Engineer: The binder covers a surface where an exposed strand runs beside a largely nonpolar helix. The target is an archaeal Roadblock/LAMTOR2 domain-containing protein.

Target sequence: MLLRGRWRGAADAGATDGAPATDWMRASFFPADGFRWPMRQQVLEEFAAAEGVVWAGILSREGFIHEAAGADSSNLEGVGSLAPAMLDAADALSSASERGTTTRVTALGTAGTLVCERLAPDWHLLVRLEPGANLGLLRITLSGCCDRLRELL

Starting minibinder: MRERRNPFEIEFPFSSKDGRVEIRLIDRDGTVETYSRELDDPVVFDNFEDLVLFFAIALKDLVEYLRR

Computed backbone of the complex, before any changes:
């Protein structure tokens, strides 16, 4: 009871005086996606605009696509439908090699590169890169993108 | 090495010319453990979905190898 009320302290948000709310209001207020969805989409679009990125999407554990960006996302749904099996296999490999759960999976092929990164237990970022994309640079940009998205879930 | 990394990563650098599959496990400290296997036939993927499916199959096969 009391933990739930404080976790939701947004109802007593400090808009009462127009003064900036205390830091606790910003830190503890997570509206039901009203503000975060547009910000997540903007983060995705900024990442998908990077050189070498074909598309990026946020997927549920079941492979259901919630947000996507990119010039040509025509095969995102098909790849997304395969992601649960791929992630289950990756987690099994991590467990069999005593490494816990997998955070990032990268498949590099001549048709391009797939990256899947766990944002949260039930949410993943799936990214397609063009063949020959600069993975060293894109890993840095991707890590920043994932950090920003985790703050907006 | 820097402190910050690490997702734990699995990398699959597929090369159709070599007919060889590699799976790389990249630990949080950057240490890499590599498993490799030759294919009976070289494989070329013209579409991205087949690459992803093959990757999932290769991961499962490696799991069974490690469990023996």
């Amino acid at each position: 009871m009391l933990l739930r009320g404080r976790w939701r302290g947004a109802a007593d948000a400090g808009a009462t005086d127009g003064a900036p709310a205390t830091d606790w209001m910003r830190a503890s207020f997570f509206p039901a996606d009203g503000f975060r969805w547009p910000m997540r989409q903007q983060v995705l679009e900024e990442f998908a605009a990077a050189e070498g990125v074909v598309w990026a999407g946020i997927l549920s554990r079941e492979g259901f696509i919630h947000e996507a960006a990119g010039a040509d996302s025509s095969n995102l749904e098909g790849v997304g439908s395969l992601a649960p099996a791929m992630l289950d296999a990756a987690d099994a490999l991590s467990s069999a090699s005593e490494r816990g759960t997998t955070t990032r999976v990268t498949a590099l092929g001549t048709a391009g590169t797939l990256v899947c990164e766990r944002l949260a237990p039930d949410w993943h970022l799936l990214v397609r890169l063009e063949p020959g994309a600069n993975l060293g640079l894109l890993r840095i940009t991707l890590s920043g993108c994932c950090d920003r998205l985790r703050e907006l879930l | 090495m820097r402190e910050r990394r690490n997702p734990f990563e699995i990398e699959f650098p597929f090369s159709s010319k070599d007919g060889r599959v590699e799976i790389r496990l990249i630990d949080r400290d950057g240490t890499v453990e590599t498993y490799s296997r030759e294919l009976d036939d070289p494989v070329v993927f013209d579409n991205f979905e087949d690459l992803v499916l093959f990757f999932a199959i290769a991961l499962k096969d490696l799991v069974e190898y490690l469990r023996r």

How do they meet?

Analyst: The binder's first strand pairs with target residues Thr103 to Leu108, while its helix lies along target Leu82, Met86, Ala89 and Leu93. The binder has 68 residues, so any higher number belongs to the target. Every structure and binding outcome here comes from computation, not measurement.

Engineer: The first trial is P7I+F8Y. What happens?

Analyst: Binder Pro7, in a loop, touches Thr103, and Phe8, starting the strand, meets Ser94, Arg99 and Thr102. Predicted binding is improved, making this the working design. In a shifted pose, Ile7 contacts Leu93 and forms a backbone hydrogen bond with Arg99, while Tyr8 keeps the strand paired. Better anchoring of the loop may help, though neither mutation can be credited alone.

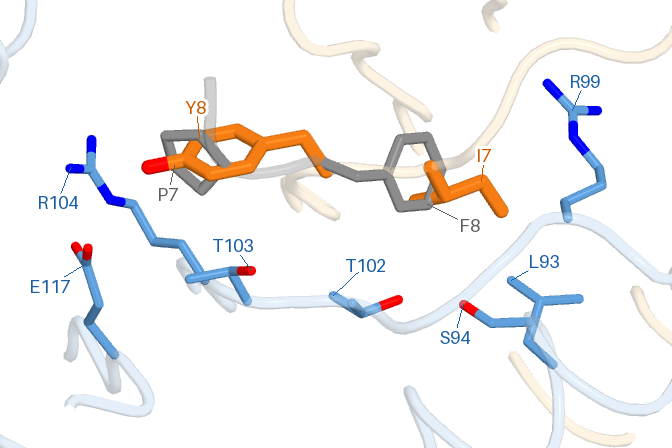
P7I+F8Y near target Leu93, Arg99 and Thr103, with old side chains gray, new ones orange and target residues blue. The close-ups each come from a single predicted structure, whose polar contacts are dashed; the text counts only contacts that most of the models share.

Engineer: What about L25V+F54M?

Analyst: Binder Leu25, on the second strand, grazes Leu93 and Arg99; helical Phe54 has no lasting target contact. The pair reduces predicted binding. Val25 still grazes those residues and Met54 stays clear, but the pose shifts and the binder's opening loop rearranges its hydrogen bonds, suggesting an indirect effect.

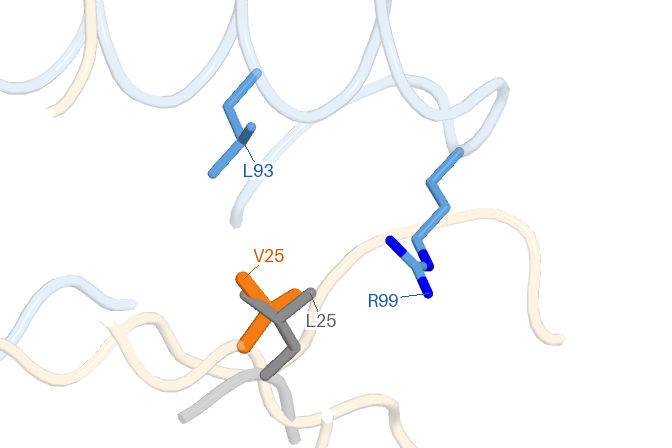
L25V beside target Leu93 and Arg99.

Engineer: And F12V?

Analyst: Binder Phe12 pairs its backbone with Thr106 and Leu108 and rests against Ala107. Predicted binding improves, and the mutation is carried forward. Val12 loses the Ala107 contact but keeps the pairing, while binder Phe45 and Asp46 gain hydrogen bonds to Ala111 and Thr110. A smaller, strand-favoring residue may let the neighboring loop settle.

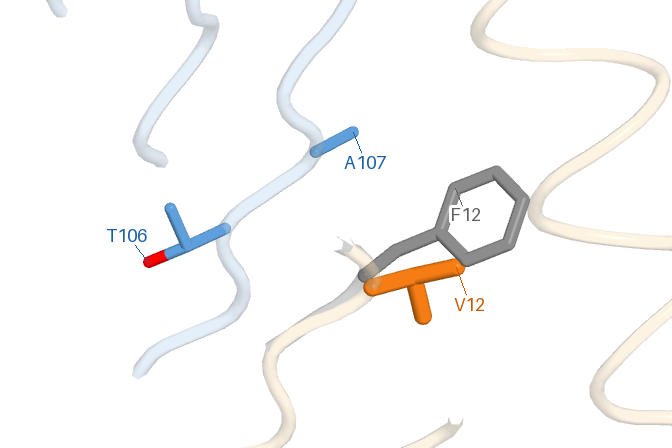
F12V beside target Thr106 and Ala107.

Engineer: How does Y8D+I10V fare?

Analyst: Both binder positions pair with the target strand. Tyr8 also touches Thr103 and hydrogen-bonds to Glu117, while Ile10 sits among Ala90, Leu93 and Thr102. Predicted binding is greatly reduced. Pairing survives, but of those other contacts only Ala90 remains, and the shifted binder loses its bonds to Thr110 and Ala111. Shrinking both side chains together may unseat it.

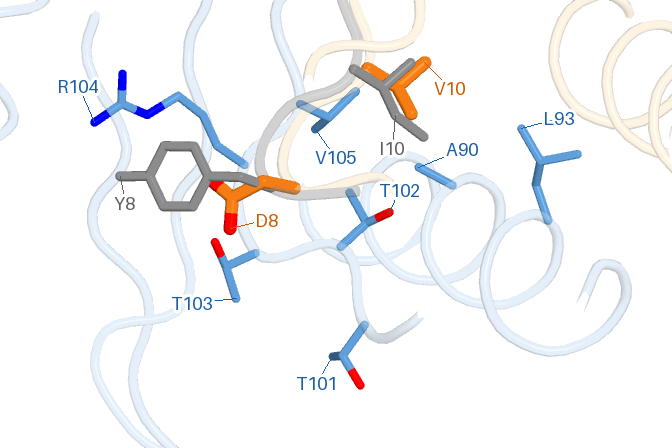
Y8D+I10V near target Ala90, Leu93 and Thr103.

Engineer: What does E49M+L53W do in the binder helix?

Analyst: Glu49 leans on target Leu82, and Leu53 has no persistent partner. There is a large reduction in predicted binding. Met49 reaches Asn75, Gly78 and Val79, Trp53 takes over Leu82, and binder Asp46 loses its bond to Thr110. These contacts do not readily explain so large a loss.

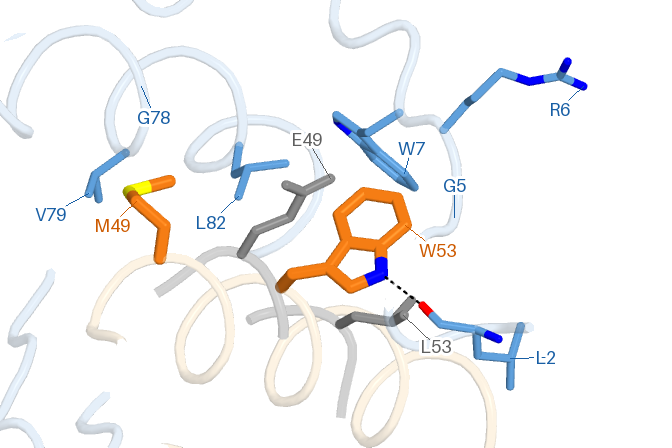
E49M+L53W near target Gly78, Val79 and Leu82.

Engineer: And E49D+L59A?

Analyst: Binder Glu49 touches Leu82, while Leu59, farther along the helix, covers Ala89, Ala90 and Leu93. Predicted binding is sharply reduced. Asp49 hardly reaches Leu82, Ala59 retains only Ala89, and the pose moves. Poorer coverage of the target helix is a plausible cause.

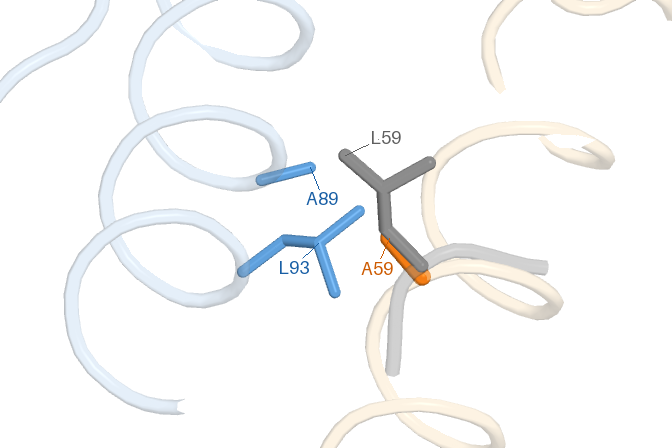
L59A beside target Ala89 and Leu93.

Engineer: What comes of R4G+R5F+P13I?

Analyst: The binder's loop arginines only brush Glu98 and Arg99, and Pro13, in the strand, contacts Leu108. This trial improves predicted binding and becomes the working design. Ile13 keeps Leu108, and in the new pose binder Arg2 and Phe5 hydrogen-bond through their backbones to Arg99. Removing positive charges near that arginine could help, as could replacing proline in a strand; the trial cannot separate them.

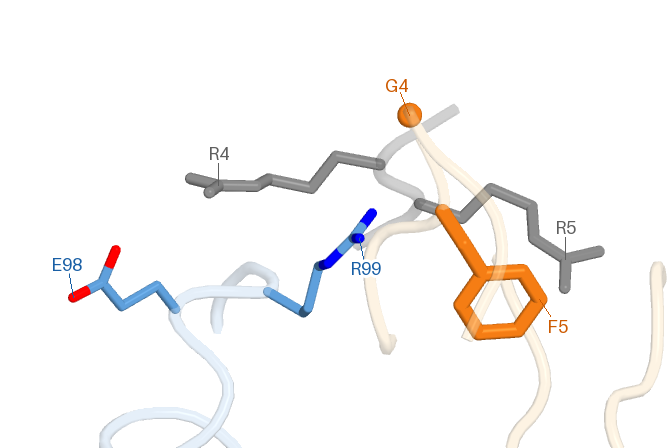
R4G+R5F beside target Glu98 and Arg99.

Engineer: What about L25V alone?

Analyst: Binder Leu25 now lies at the fringe of Leu93. Predicted binding is reduced. Val25 skims Leu93 and Arg99, while binder Asn6 loses Arg99 and Gly100. Both trials containing this mutation rearrange the opening loop, so leucine may support it.

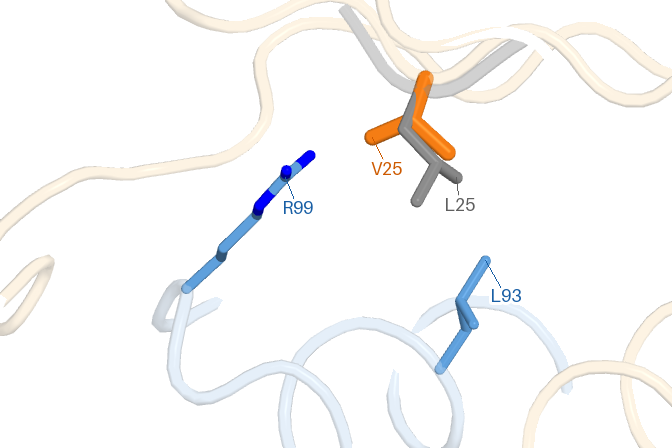
L25V near target Leu93 and Arg99.

Engineer: And I10V alone?

Analyst: Binder Ile10 nestles against Ala90, Leu93 and Thr102. Predicted binding is essentially unchanged, so isoleucine stays. Val10 retains Thr102 and the backbone bonds to Arg104 and Thr106, which apparently suffice in this setting.

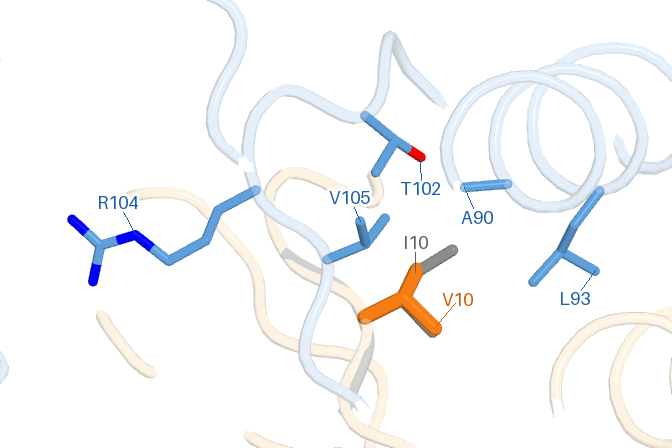
I10V among target Ala90, Leu93 and Thr102.

Engineer: How about L51F?

Analyst: Leu51, in the binder helix, touches Ala107. The mutation strongly reduces predicted binding. Phe51 additionally reaches Leu108, Gly109 and Ala111, but the pose shifts and binder Phe45 loses its backbone bond to Ala111. The ring may be wedging the surfaces apart.

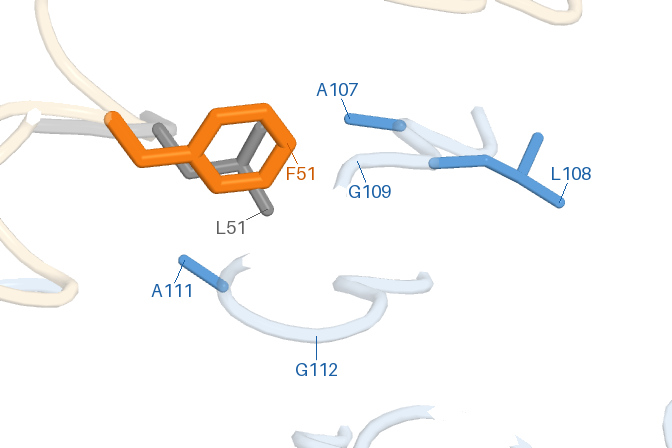
L51F near target Ala107, Gly109 and Ala111.

Engineer: What follows from F55A+K60Y?

Analyst: In the binder helix, Phe55 spans Met86, Ala89, Val105 and Ala107, whereas Lys60 makes no consistent contact. Predicted binding is about unchanged, and neither mutation is kept. Ala55 holds only Met86, while Tyr60 gains Ala89 and Ala92. The new ring might offset the lost one.

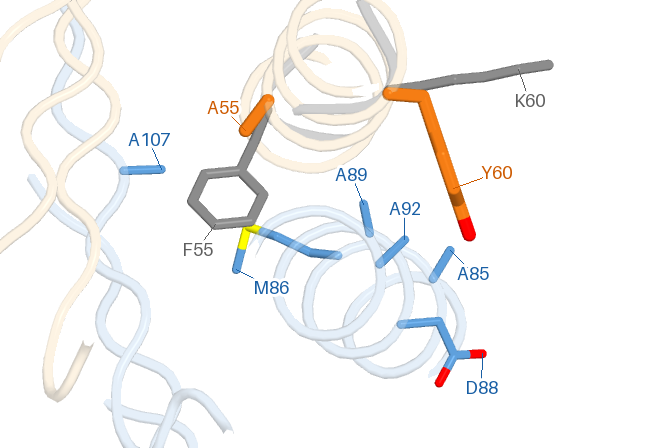
F55A+K60Y near target Met86, Ala89 and Ala92.

Engineer: And F48D+F55A+K60Y?

Analyst: Binder Phe55 and Lys60 start as before, and Phe48, early in the helix, contacts Val79, Ala111, Leu114 and Arg128. The trio leaves predicted binding roughly unchanged and is not adopted. Ala55 and Tyr60 repeat their contacts. Asp48 forms a salt bridge with Arg128 and a hydrogen bond to Asn75, perhaps substituting polar interactions for aromatic packing.

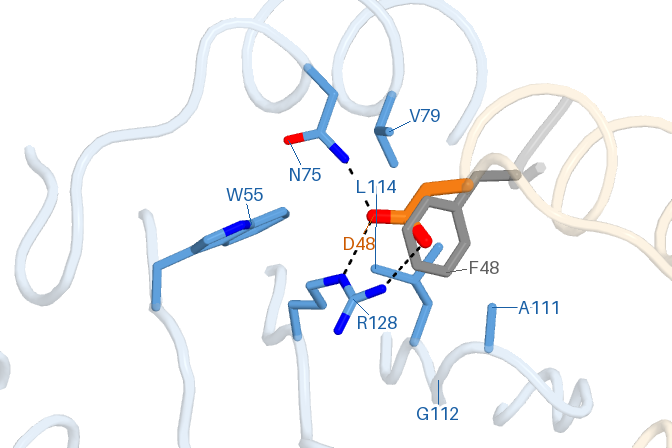
F48D near target Asn75, Val79 and Arg128.

Engineer: What about I10V+F48N+L59F?

Analyst: Binder Ile10 meets Ala90, Leu93 and Thr102, Phe48 occupies the patch around Leu114, and Leu59 touches Ala89. Predicted binding is much reduced. Val10 keeps only its backbone bonds and Asn48 only Val79, although Phe59 adds Ala90. Asparagine offers neither a ring nor a charge for Arg128, which may matter, but crowding by Phe59 is also possible.

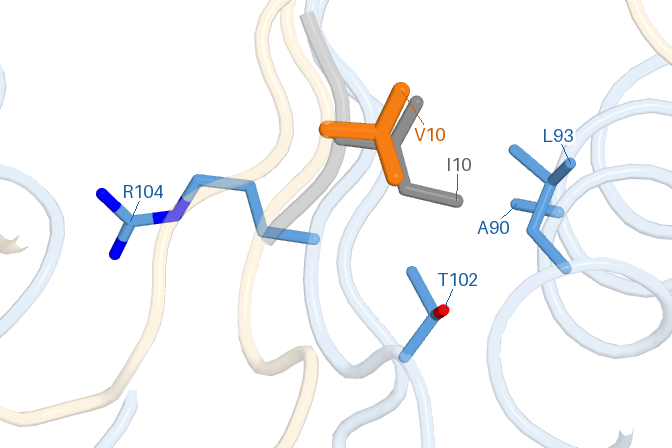
I10V near target Ala90, Leu93 and Arg104.

Engineer: How does L51V+L59P turn out?

Analyst: These binder leucines contact Ala107 and Ala89, respectively. Replacing them greatly reduces predicted binding. Val51 scarcely reaches the target, and binder Phe45 loses its bond to Ala111. Pro59 still meets Ala89, but proline lacks the backbone hydrogen that helical bonding needs and may distort the helix.

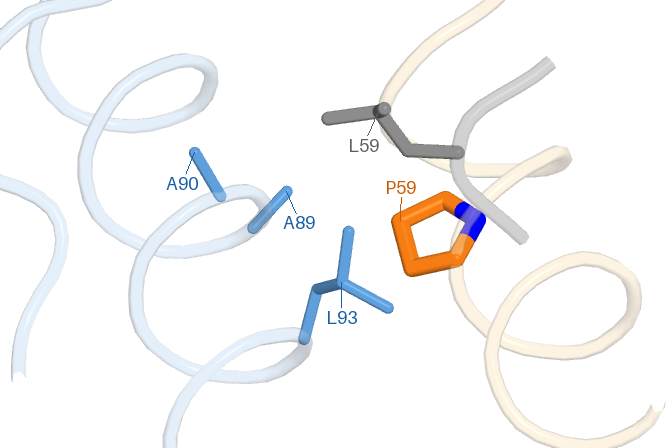
L59P beside target Ala89, Ala90 and Leu93.

Engineer: And I10K+I13V+F55Q?

Analyst: Binder Ile10 faces Ala90 and Leu93, Ile13 touches Leu108, and Phe55 bridges the target's helix and strand. Predicted binding is heavily reduced. Lys10 now pairs with Thr103 and Arg104, close to the like charge of Arg99; Val13 moves to Thr106, and Gln55 makes little contact. The strand appears to slip out of register, possibly to keep lysine out of a nonpolar site.

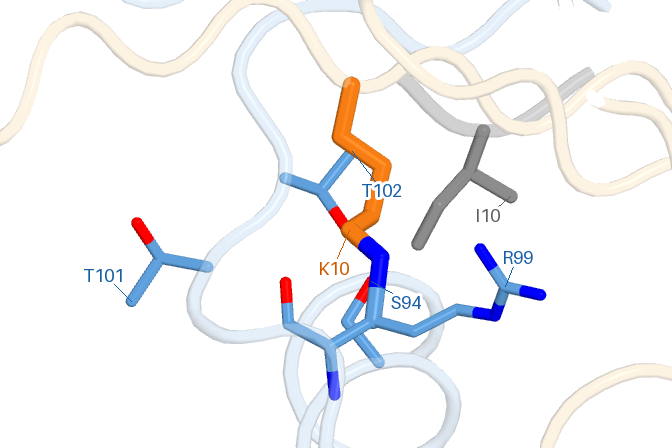
I10K near target Arg99, Thr101 and Thr102.

Engineer: What does R2Q+V63I change?

Analyst: Binder Arg2 bonds through its backbone to Arg99, and Val63, late in the helix, touches Leu93 and Ala96. Predicted binding is effectively unchanged, so the working design stands. Gln2 disengages while Ile63 adds Ala92. The effects may cancel, or both may be minor.

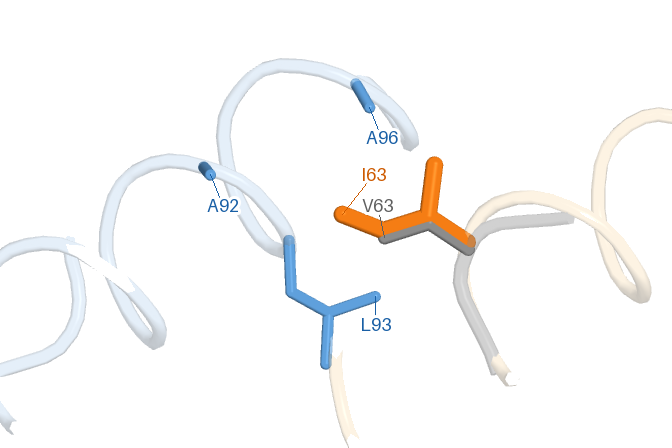
V63I beside target Ala92, Leu93 and Ala96.

Engineer: What about I7W+V44H+F55L?

Analyst: In the binder's loops, Ile7 contacts Leu93 and Arg99, and Val44 contacts Thr110; Phe55 covers the patch around Met86. A large reduction in predicted binding follows. Trp7 trades Leu93 for Ser94 and Ser97, His44 leaves Thr110, and Leu55 loses Ala89 and Val105. Lost nonpolar packing may be responsible, with no single mutation isolated.

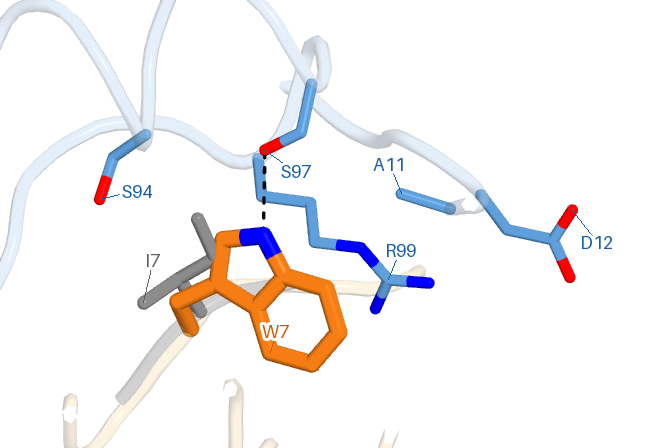
I7W near target Ser94, Ser97 and Arg99.

Engineer: And Y8D alone?

Analyst: Binder Tyr8 pairs with Thr103 and Arg104 and lies against Thr103. Predicted binding is about unchanged, and tyrosine stays. Asp8 preserves the pairing and adds a hydrogen bond to Thr103, suggesting the backbone matters most here. Y8D and I10V are thus each tolerated, so their earlier joint loss may reflect either the combination or the earlier working design.

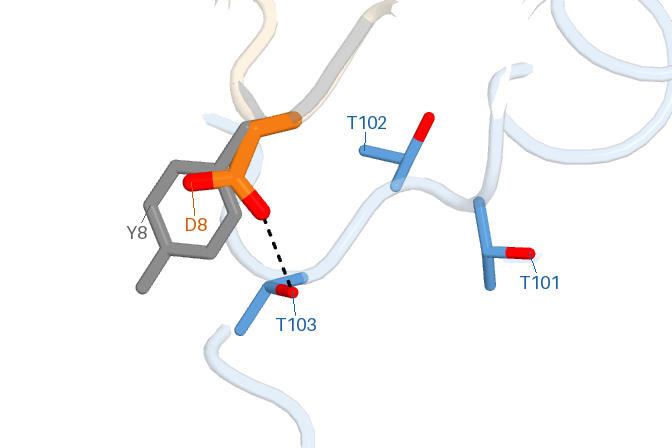
Y8D beside target Thr101, Thr102 and Thr103.

Engineer: Which design comes out best overall?

Analyst: The one carrying R4G+R5F+P7I+F8Y+F12V+P13I. Its predicted binding is greatly improved over the start, and its interface is modelled with confidence.

Final sequence: MREGFNIYEIEVIFSSKDGRVEIRLIDRDGTVETYSRELDDPVVFDNFEDLVLFFAIALKDLVEYLRR

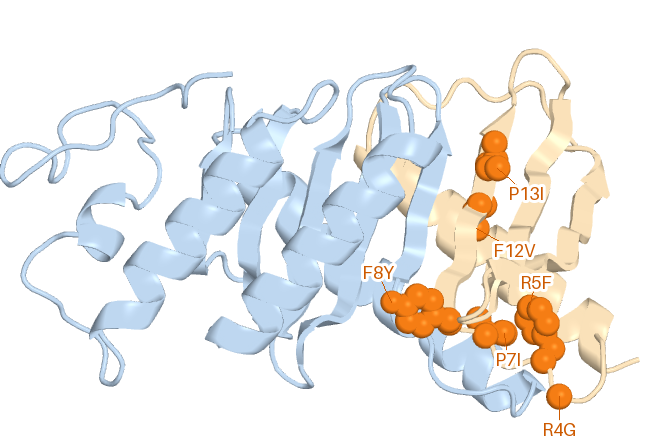
The final complex, with the target pale blue, the binder pale orange and side chains that differ from the start as orange spheres.

Engineer: So what does this target want from a binder?

Analyst: The predictions favor a binder strand, positions 8 to 14, paired in register with target Thr103 to Leu108. Branched nonpolar residues suit it: isoleucine or valine at 10, valine at 12 and isoleucine at 13. Flanking loops appear to secure it, with binder Ile7 against Leu93 and Arg99, Leu25 possibly supporting that end, and the Phe45 backbone bonded to Thr110 and Ala111.

On the binder helix, they favor leucine at 51 and 59. Phenylalanine fits at 48 and 55, although Ala55 is tolerated alongside Tyr60, as is Asp48 facing target Arg128 in that combination. They disfavor phenylalanine at 51 and valine at 25. With less certainty, because the mutations come in groups, they also disfavor lysine at 10, tryptophan at 7 or 53, and alanine, phenylalanine or proline at 59. Extra contact alone does not ensure improved predicted binding, particularly when it costs backbone hydrogen bonds.